# Designing an antibody Fv against YtxJ

This site on YtxJ, a bacillithiol system redox-active protein from Membranihabitans, mixes charged side chains with exposed backbone and small hydrophobic patches. A binder has to replace the water around the polar groups while covering the nonpolar ones, across helices, loops and a strand. All structures and binding outcomes here are computed predictions, and none comes from an experiment.

Target sequence: MKNIKELQSTEDLDLLIERSKEKPQIIFKHSTSCSISAFVKNRVYKQLKSDSQDLDFNYLDLIQYRNISNLIADRFQVIHESPQIIVVSKGQSIYNASHLDISMDALPVVLEKIS

Starting Fv: VH: QVQLQESGAELVRPGASVKLSCKASGYTFTESGMNWVKQRPGQGLEWIGNIDFKYEITNYNQKFKDKATLTVDKSSNTAYIQLSSPTSEDSAVYYCTRVRTTKEYWGQGTTLTVSA VL: DIQLTQSPALMSASPGEKVTMTCSASSSVSNYYWYQQKPRSSPKPWIYLKSNRASGVPARFSGSGSGTSYSLTISSMEAEDAATYYCQQSTLPPPTFGGGTKLELK

Backbone model:
């Protein structure tokens, strides 16, 4: 599991948007106070570890960095949910999923559509 | 209070390019985006595309890619949709819409009539 | 594009009746929305992300479903609920809408 970046500032989000011009960026919003979010996070991280894929994964603690979580909803025009995954390509949301619908298994299909 | 105020009804002849506007007020808009939706009687609702205010990055429904051009004027917090070479198929109500966190806002709609 | 099929296209209900309308997607979606629209008005956000009511929506409204099948339920019809209801998906671009269910007061 090589490349989990953490989103902790508006500058981090700006850099994510720039990186998305060359390679899709995955945003995972996690609520540290929510049992469903904890379950989903554990499943996602196990999938990342076992499937050693070349994915740019960006983690957000949405309780600690609520301003960044709100900015993501406003910037990409995706209604906020917890937990939530958003895939960004060329500065645009191209996929999102929330709660128990979050699965890394869906991402190869999504990424194939933009290639 | 967030408000989206759209321009008034338009009546145009086929082929005469038309530009509709949506003025946003209430909140900081430089970190936000705007969507456009078309509604025809009997045809339902269709998402046209969106644009962000900061980078002016556009995302179009493929169906409208050659019909619609989305722009913004940051100084007036106004979004625009321009329709090229209008036909009777373009007669519809056009809405601007915006998401802020968990809330979604809709303008009142602009009726466009393309008179054959 | 993900196609959304709403059924029925038209229905009526008497005050106090339970109302259920459905939205079927051509492939699985995660987040979907319901809108209420009355004549001469813009669509109003009604239910977001399965079961969350938008601000001001009465508690008699609920949403449910998963995968490709979603429903909107009114536990007890009131006259003000007569309107057209649209479902929408925004999981995959382009966001798409269902054709609507027109609910009339009987």
């Amino acid at each position: 599991m090589k490349n989990i970046k953490e989103l902790q500032s508006t500058e981090d989000l700006d850099l994510l948007i720039e990186r998305s011009k060359e390679k899709p960026q995955i945003i995972f919003k996690h609520s540290t106070s929510c049992s469903i979010s904890a379950f989903v996070k554990n499943r996602v991280y196990k999938q990342l570890k076992s499937d050693s894929q070349d994915l740019d994964f960006n983690y957000l603690d949405l309780i600690q960095y609520r301003n960044i979580s709100n900015l993501i909803a406003d910037r990409f025009q995706v209604i906020h949910e917890s937990p939530q995954i958003i895939v960004v390509s060329k500065g645009q949301s191209i996929y999102n999923a929330s709660h128990l619908d979050i699965s890394m298994d869906a991402l190869p299909v999504v990424l194939e559509k933009i290639s | 209070q967030v408000q989206l105020q759209e321009s008034g009804a338009e009546l145009v002849r086929p082929g005469a390019s038309v530009k509709l506007s949506c003025k946003a007020s209430g909140y900081t808009f430089t970190e936000s985006g705007m969507n456009w939706v078309k509604q025809r009687p009997g045809q339902g609702l269709e998402w046209i595309g969106n644009i962000d205010f900061k980078y002016e990055i556009t995302n179009y429904n493929q169906k409208f890619k050659d019909k619609a051009t989305l722009t913004v004027d940051k100084s007036s917090n106004t979004a625009y949709i321009q329709l090229s070479s209008p036909t009777s198929e373009d007669s519809a109500v056009y809405y601007c819409t915006r998401v802020r966190t968990t809330k979604e806002y809709w303008g009142q709609g602009t009726t466009l009539t393309v008179s054959a | 594009d993900i196609q959304l099929t709403q059924s029925p296209a038209l229905m009526s209900a008497s005050p106090g009746e339970k109302v259920t309308m459905t939205c079927s997607a051509s492939s699985s979606v995660s987040n979907y929305y319901w809108y209420q629209q009355k004549p001469r008005s813009s669509p109003k956000p009604w239910i977001y992300l399965k079961s969350n009511r938008a601000s001001g929506v009465p508690a008699r409204f609920s949403g449910s479903g998963s995968g490709t099948s979603y429903s909107l339920t009114i536990s007890s019809m009131e006259a003000e609920d007569a309107a057209t209801y649209y479902c929408q998906q925004s999981t995959l671009p382009p966001p798409t809408f269902g054709g609507g269910t027109k609910l009339e007061l009987k």

H: and L: mark the binder's heavy and light chains, and target residues have no prefix. Numbering is sequential along each chain. The template is the best design so far, initially the starting Fv.

1. Think of H:D52P + L:S30M as a large downgrade to predicted binding. In the template, H:D52 in CDR-H2 forms a salt bridge with R75, while L:S30 in CDR-L1 hydrogen-bonds to D101 and the S98 backbone. The variant cannot be placed reliably on the target. Neither new side chain can reproduce those polar bonds, so either change could be responsible.

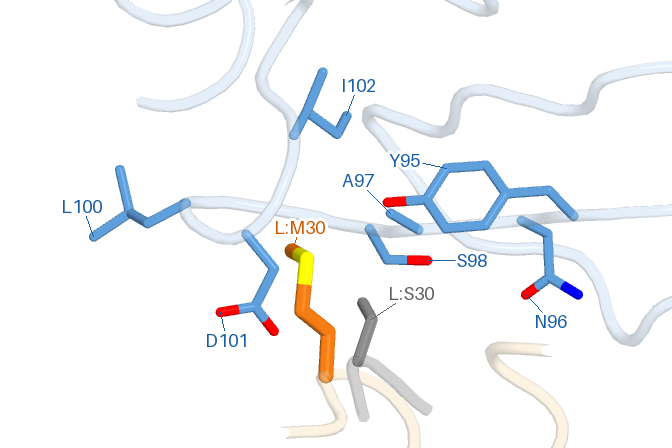
L:S30M near S98 and D101, overlaid on the template's pose, with the old side chain gray, the new one orange and target residues blue. Only one of the repeated predictions is pictured each time, with dashes for its possible hydrogen bonds; the discussion ignores those that don't recur across predictions.

2. Consider H:S32T + H:R98Y. Relative to the template, predicted affinity is sharply lowered. H:S32 in CDR-H1 only grazes D74 and Q77, and H:R98 in CDR-H3 only grazes Q77. The variant has no dependable binding orientation, which such faint contacts do not explain.

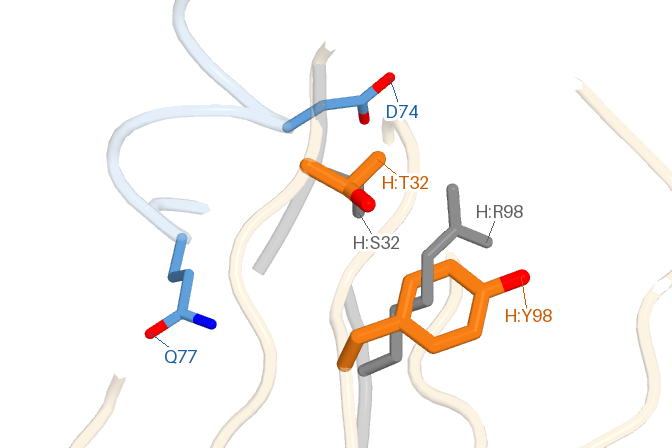
H:S32T + H:R98Y beside D74 and Q77.

3. In comparison to the template, the binder carrying L:L49N shows a gain in predicted affinity. The CDR-L2 leucine rests against E81 and S98. Asparagine gives up S98 but stays against E81 and adds a hydrogen bond to it. An amide probably suits this carboxylate better than a hydrocarbon does. The change enters the template.

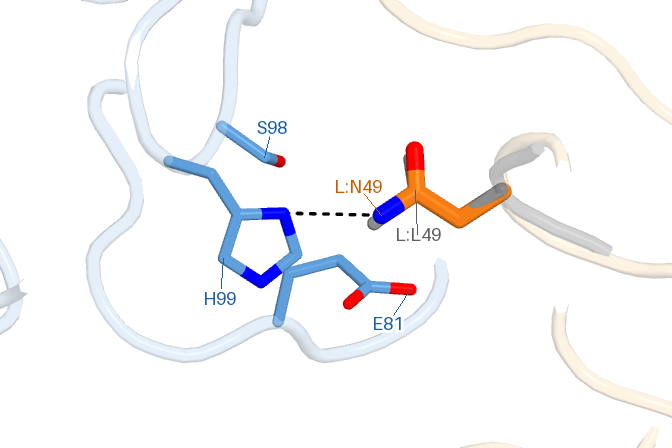
L:L49N with E81, S98 and H99.

4. After H:N59F + H:T101S, the binder is expected to show a large loss in affinity. H:N59 in CDR-H2 lies against Q92, and H:T101 in CDR-H3 bonds through its backbone to D74 and H80. No reliable complex emerges for the variant. Serine can in principle keep backbone bonds, so crowding by phenylalanine is a plausible but unproven cause.

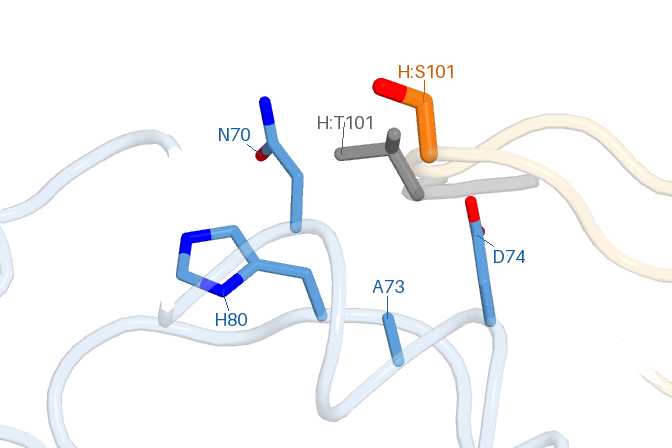
H:T101S near D74 and H80, overlaid on the template's pose.

5. The computed binding call for L:N31T + L:Y33V is a large loss. In the template's CDR-L1, L:N31 hydrogen-bonds to N96 and L:Y33 covers I79. The shorter, branched replacements may miss these partners or distort the loop, but the variant's placement is too uncertain to tell.

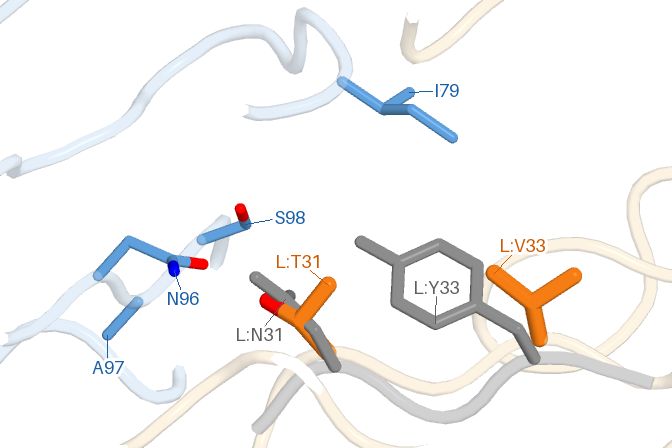
L:N31T + L:Y33V near I79 and N96, overlaid on the template's pose.

6. Think of H:T101N + L:Y48L as a downgrade to modelled binding. H:N101 keeps both backbone bonds, to D74 and H80. The framework residue L:Y48 leans on I79, whereas leucine makes no lasting target contact. Uncovering that hydrophobic side chain is the likelier cause, though neither change is tested alone.

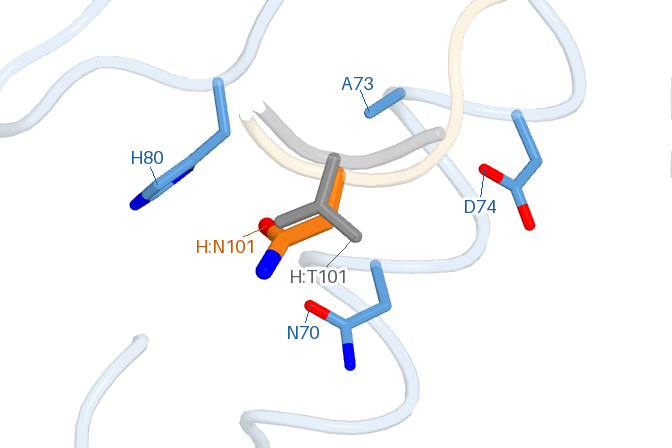
H:T101N with N70, A73, D74 and H80.

7. Consider H:E31Y + H:E104T. Relative to the template, predicted affinity is raised. H:E31 in CDR-H1 contacts only L71, while tyrosine spreads across T10, L13, L71 and R75 and hydrogen-bonds to D14. In CDR-H3, H:E104 and its replacement both just brush I79. A ring on the helices and less negative charge near D14 may both help, although the credit belongs to the pair. Both changes are carried forward.

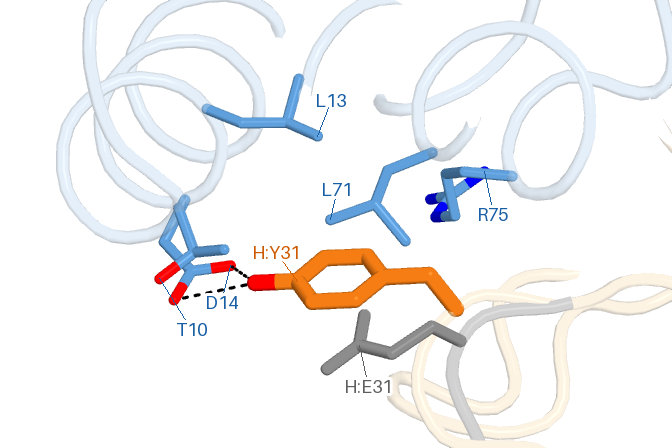
H:E31Y among T10, L13, D14, L71 and R75.

8. In comparison to the template, the binder carrying H:D52H + H:N59I shows a large loss of predicted affinity. Histidine reduces the R75 salt bridge to a hydrogen bond, while isoleucine still meets Q92. Elsewhere, H:Y31 loses T10, H:I57 loses its packing with Q92 and H:T101 loses its bond to D74, although H:R98 gains a salt bridge to D74. Together with trial 1, this suggests that the charge pair with R75 helps seat the heavy chain.

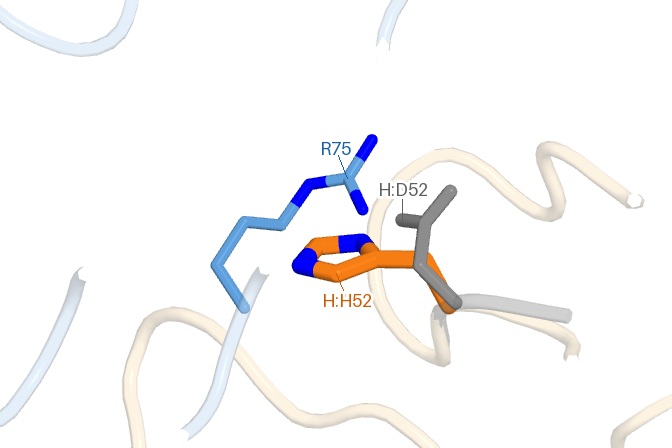
H:D52H beside R75.

9. After H:T101W, the binder is expected to show about the same affinity as the template. Tryptophan keeps the backbone bonds to D74 and H80 and adds packing against S69, N70 and H80. Burying these polar groups may cost about as much as the packing returns. The template keeps threonine.

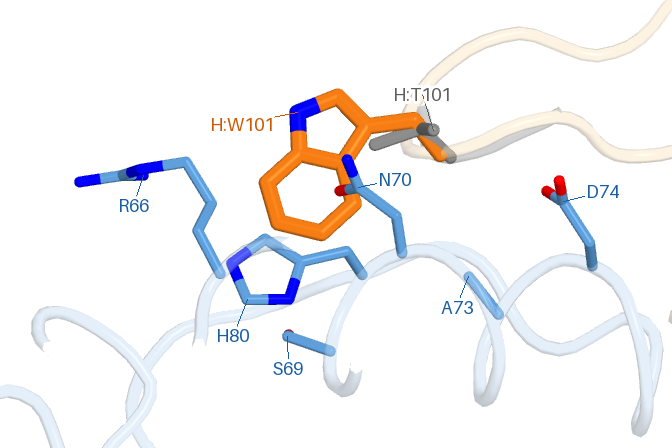
H:T101W with S69, N70, D74 and H80.

10. The computed binding call for H:R98T + L:Y33I is essentially no change, and the template stands. Threonine, like arginine, scarcely reaches Q77, and isoleucine takes over the tyrosine's contact with I79. H:T101 gains contact with N70, while H:G33 loses a backbone bond to D74. Covering I79 from this CDR-L1 position apparently does not require a ring.

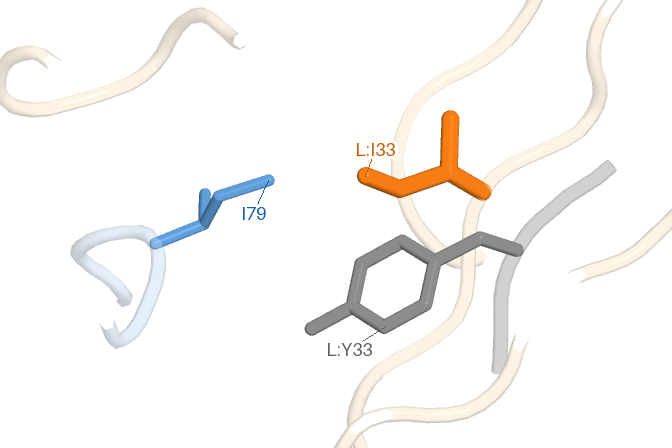
L:Y33I beside I79.

11. Think of H:T101Y + L:P93S as an upgrade to predicted binding. Tyrosine retains the threonine's backbone bonds, lies against N70 and H80, and adds hydrogen bonds to R66 and H80. Its hydroxyl may suit this polar patch better than tryptophan's ring. In CDR-L3, serine has the backbone NH that proline lacks, and a backbone hydrogen bond joins the existing contact with I94. L:L92 also reaches K113. Either change could drive the gain, and both enter the template.

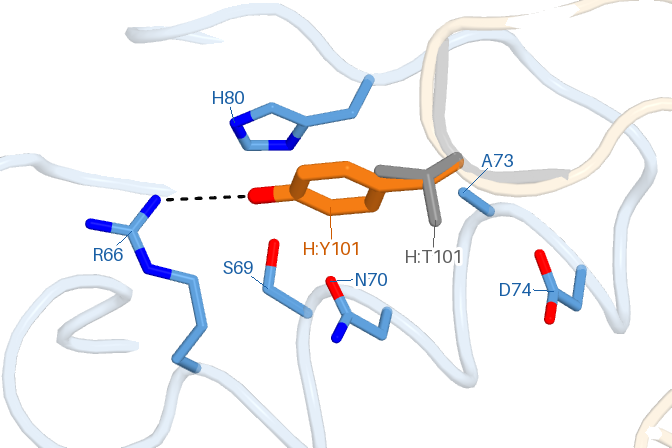
H:T101Y with R66, N70, D74 and H80.

12. Consider H:Y31H + H:Y55H. Predicted affinity is neither clearly raised nor lowered. H:H31 keeps T10 and L71, loses L13 and D14, and trades packing against R75 for a backbone bond. In CDR-H2, H:Y55 hydrogen-bonds to D14 and touches I17, but histidine only skims them. The contacts do not explain why these losses cost so little. Both tyrosines stay.

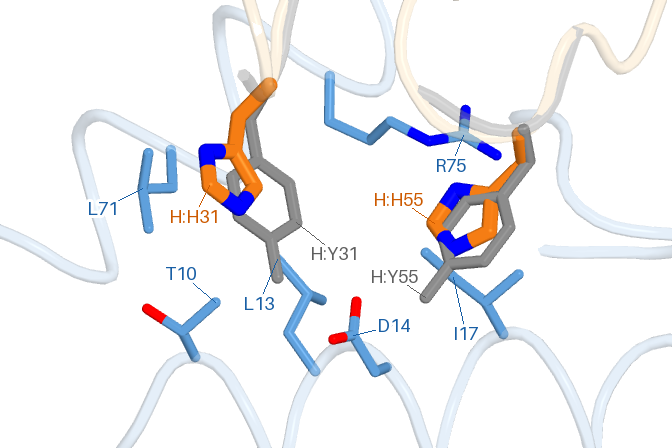
H:Y31H + H:Y55H with T10, D14, I17, L71 and R75.

13. In comparison to the template, the binder carrying H:S32D shows no real change in predicted affinity. Serine grazes D74, and aspartate is similarly peripheral to D74, R75 and Q77, probably too loosely engaged for its charge to matter. L:L92 loses contact with K113. The change is not kept.

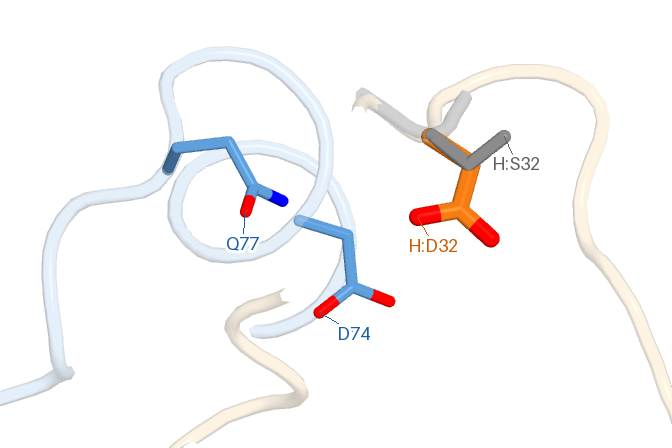
H:S32D near D74 and Q77.

14. After H:Y55F + H:T58V, the binder is expected to show rough parity with the template. Phenylalanine loses the hydrogen bond to D14 but rests against D14 and I17. H:T58 hardly meets Q92, whereas valine bonds to it through the backbone. The tyrosine hydroxyl may be dispensable, or the two effects may cancel. Neither change is kept.

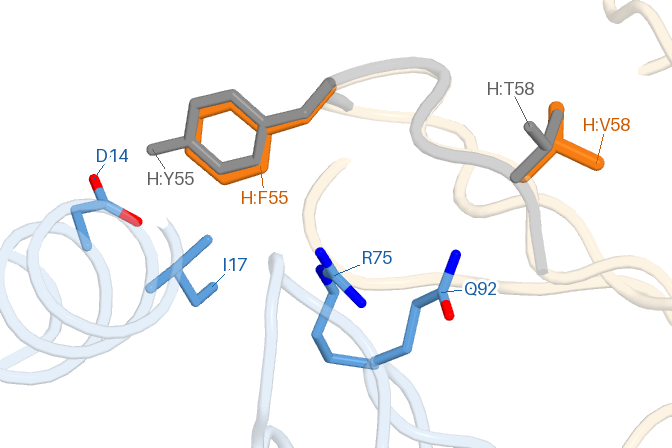
H:Y55F + H:T58V with D14, I17, R75 and Q92.

15. The computed binding call for H:N35K + H:N50F is a large loss. H:N35 in CDR-H1 hydrogen-bonds to Q77, while lysine merely presses against it. In CDR-H2, phenylalanine packs against Q77 and Q92, which H:N50 only brushes. The pair probably crowds Q77 and buries polar groups without partners.

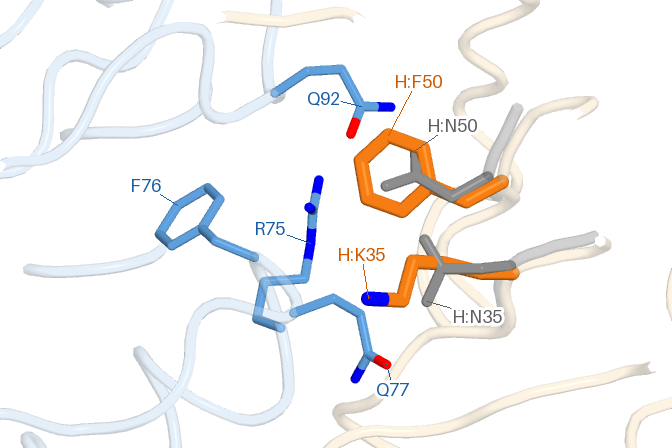
H:N35K + H:N50F with R75, F76, Q77 and Q92.

16. Think of L:L92V as a roughly neutral change for predicted binding. The CDR-L3 leucine touches Y95 and K113, and the shorter valine keeps only Y95. As in trial 13, the K113 contact appears to add little. The template retains leucine.

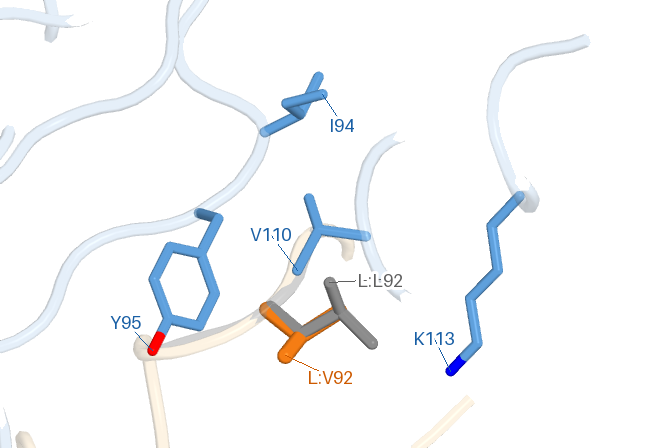
L:L92V with I94, Y95, V110 and K113.

The best design is the template from trial 11, carrying H:E31Y + H:T101Y + H:E104T + L:L49N + L:P93S. Its interface is modelled with confidence, and it is predicted to bind far better than the starting Fv.

Final Fv: VH: QVQLQESGAELVRPGASVKLSCKASGYTFTYSGMNWVKQRPGQGLEWIGNIDFKYEITNYNQKFKDKATLTVDKSSNTAYIQLSSPTSEDSAVYYCTRVRYTKTYWGQGTTLTVSA VL: DIQLTQSPALMSASPGEKVTMTCSASSSVSNYYWYQQKPRSSPKPWIYNKSNRASGVPARFSGSGSGTSYSLTISSMEAEDAATYYCQQSTLSPPTFGGGTKLELK

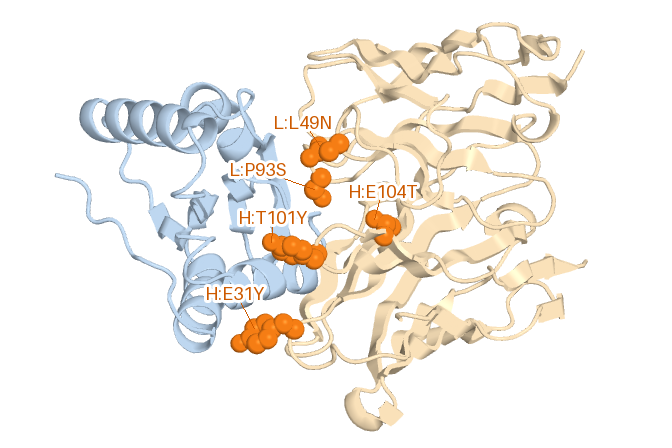
The final complex, with the target pale blue, the binder pale orange and the side chains that differ from the start as orange spheres.

On the target's helices, the predictions favor a carboxylate at H:D52 facing R75, with a ring at H:Y31 and a hydrogen-bonding aromatic at H:Y101 reaching R66 and the loop residue H80. Along that loop, they favor small amides at H:N35 and L:N49 for Q77 and E81, and hydrophobic cover for I79 from H:V99, L:Y33 and L:Y48. Along the strand, they favor CDR-L3 backbone pairing with I94 and N96, with L:S93 in place of proline, and a small polar L:S30 near S98 and D101.

Among the gains, only L:L49N is isolated, so the other preferences are inferred from paired changes and modelled contacts. The predictions argue against removing the R75 salt bridge, uncovering I79 or crowding Q77 and Q92, and they give no clear reward for bulk alone on the polar patch around N70.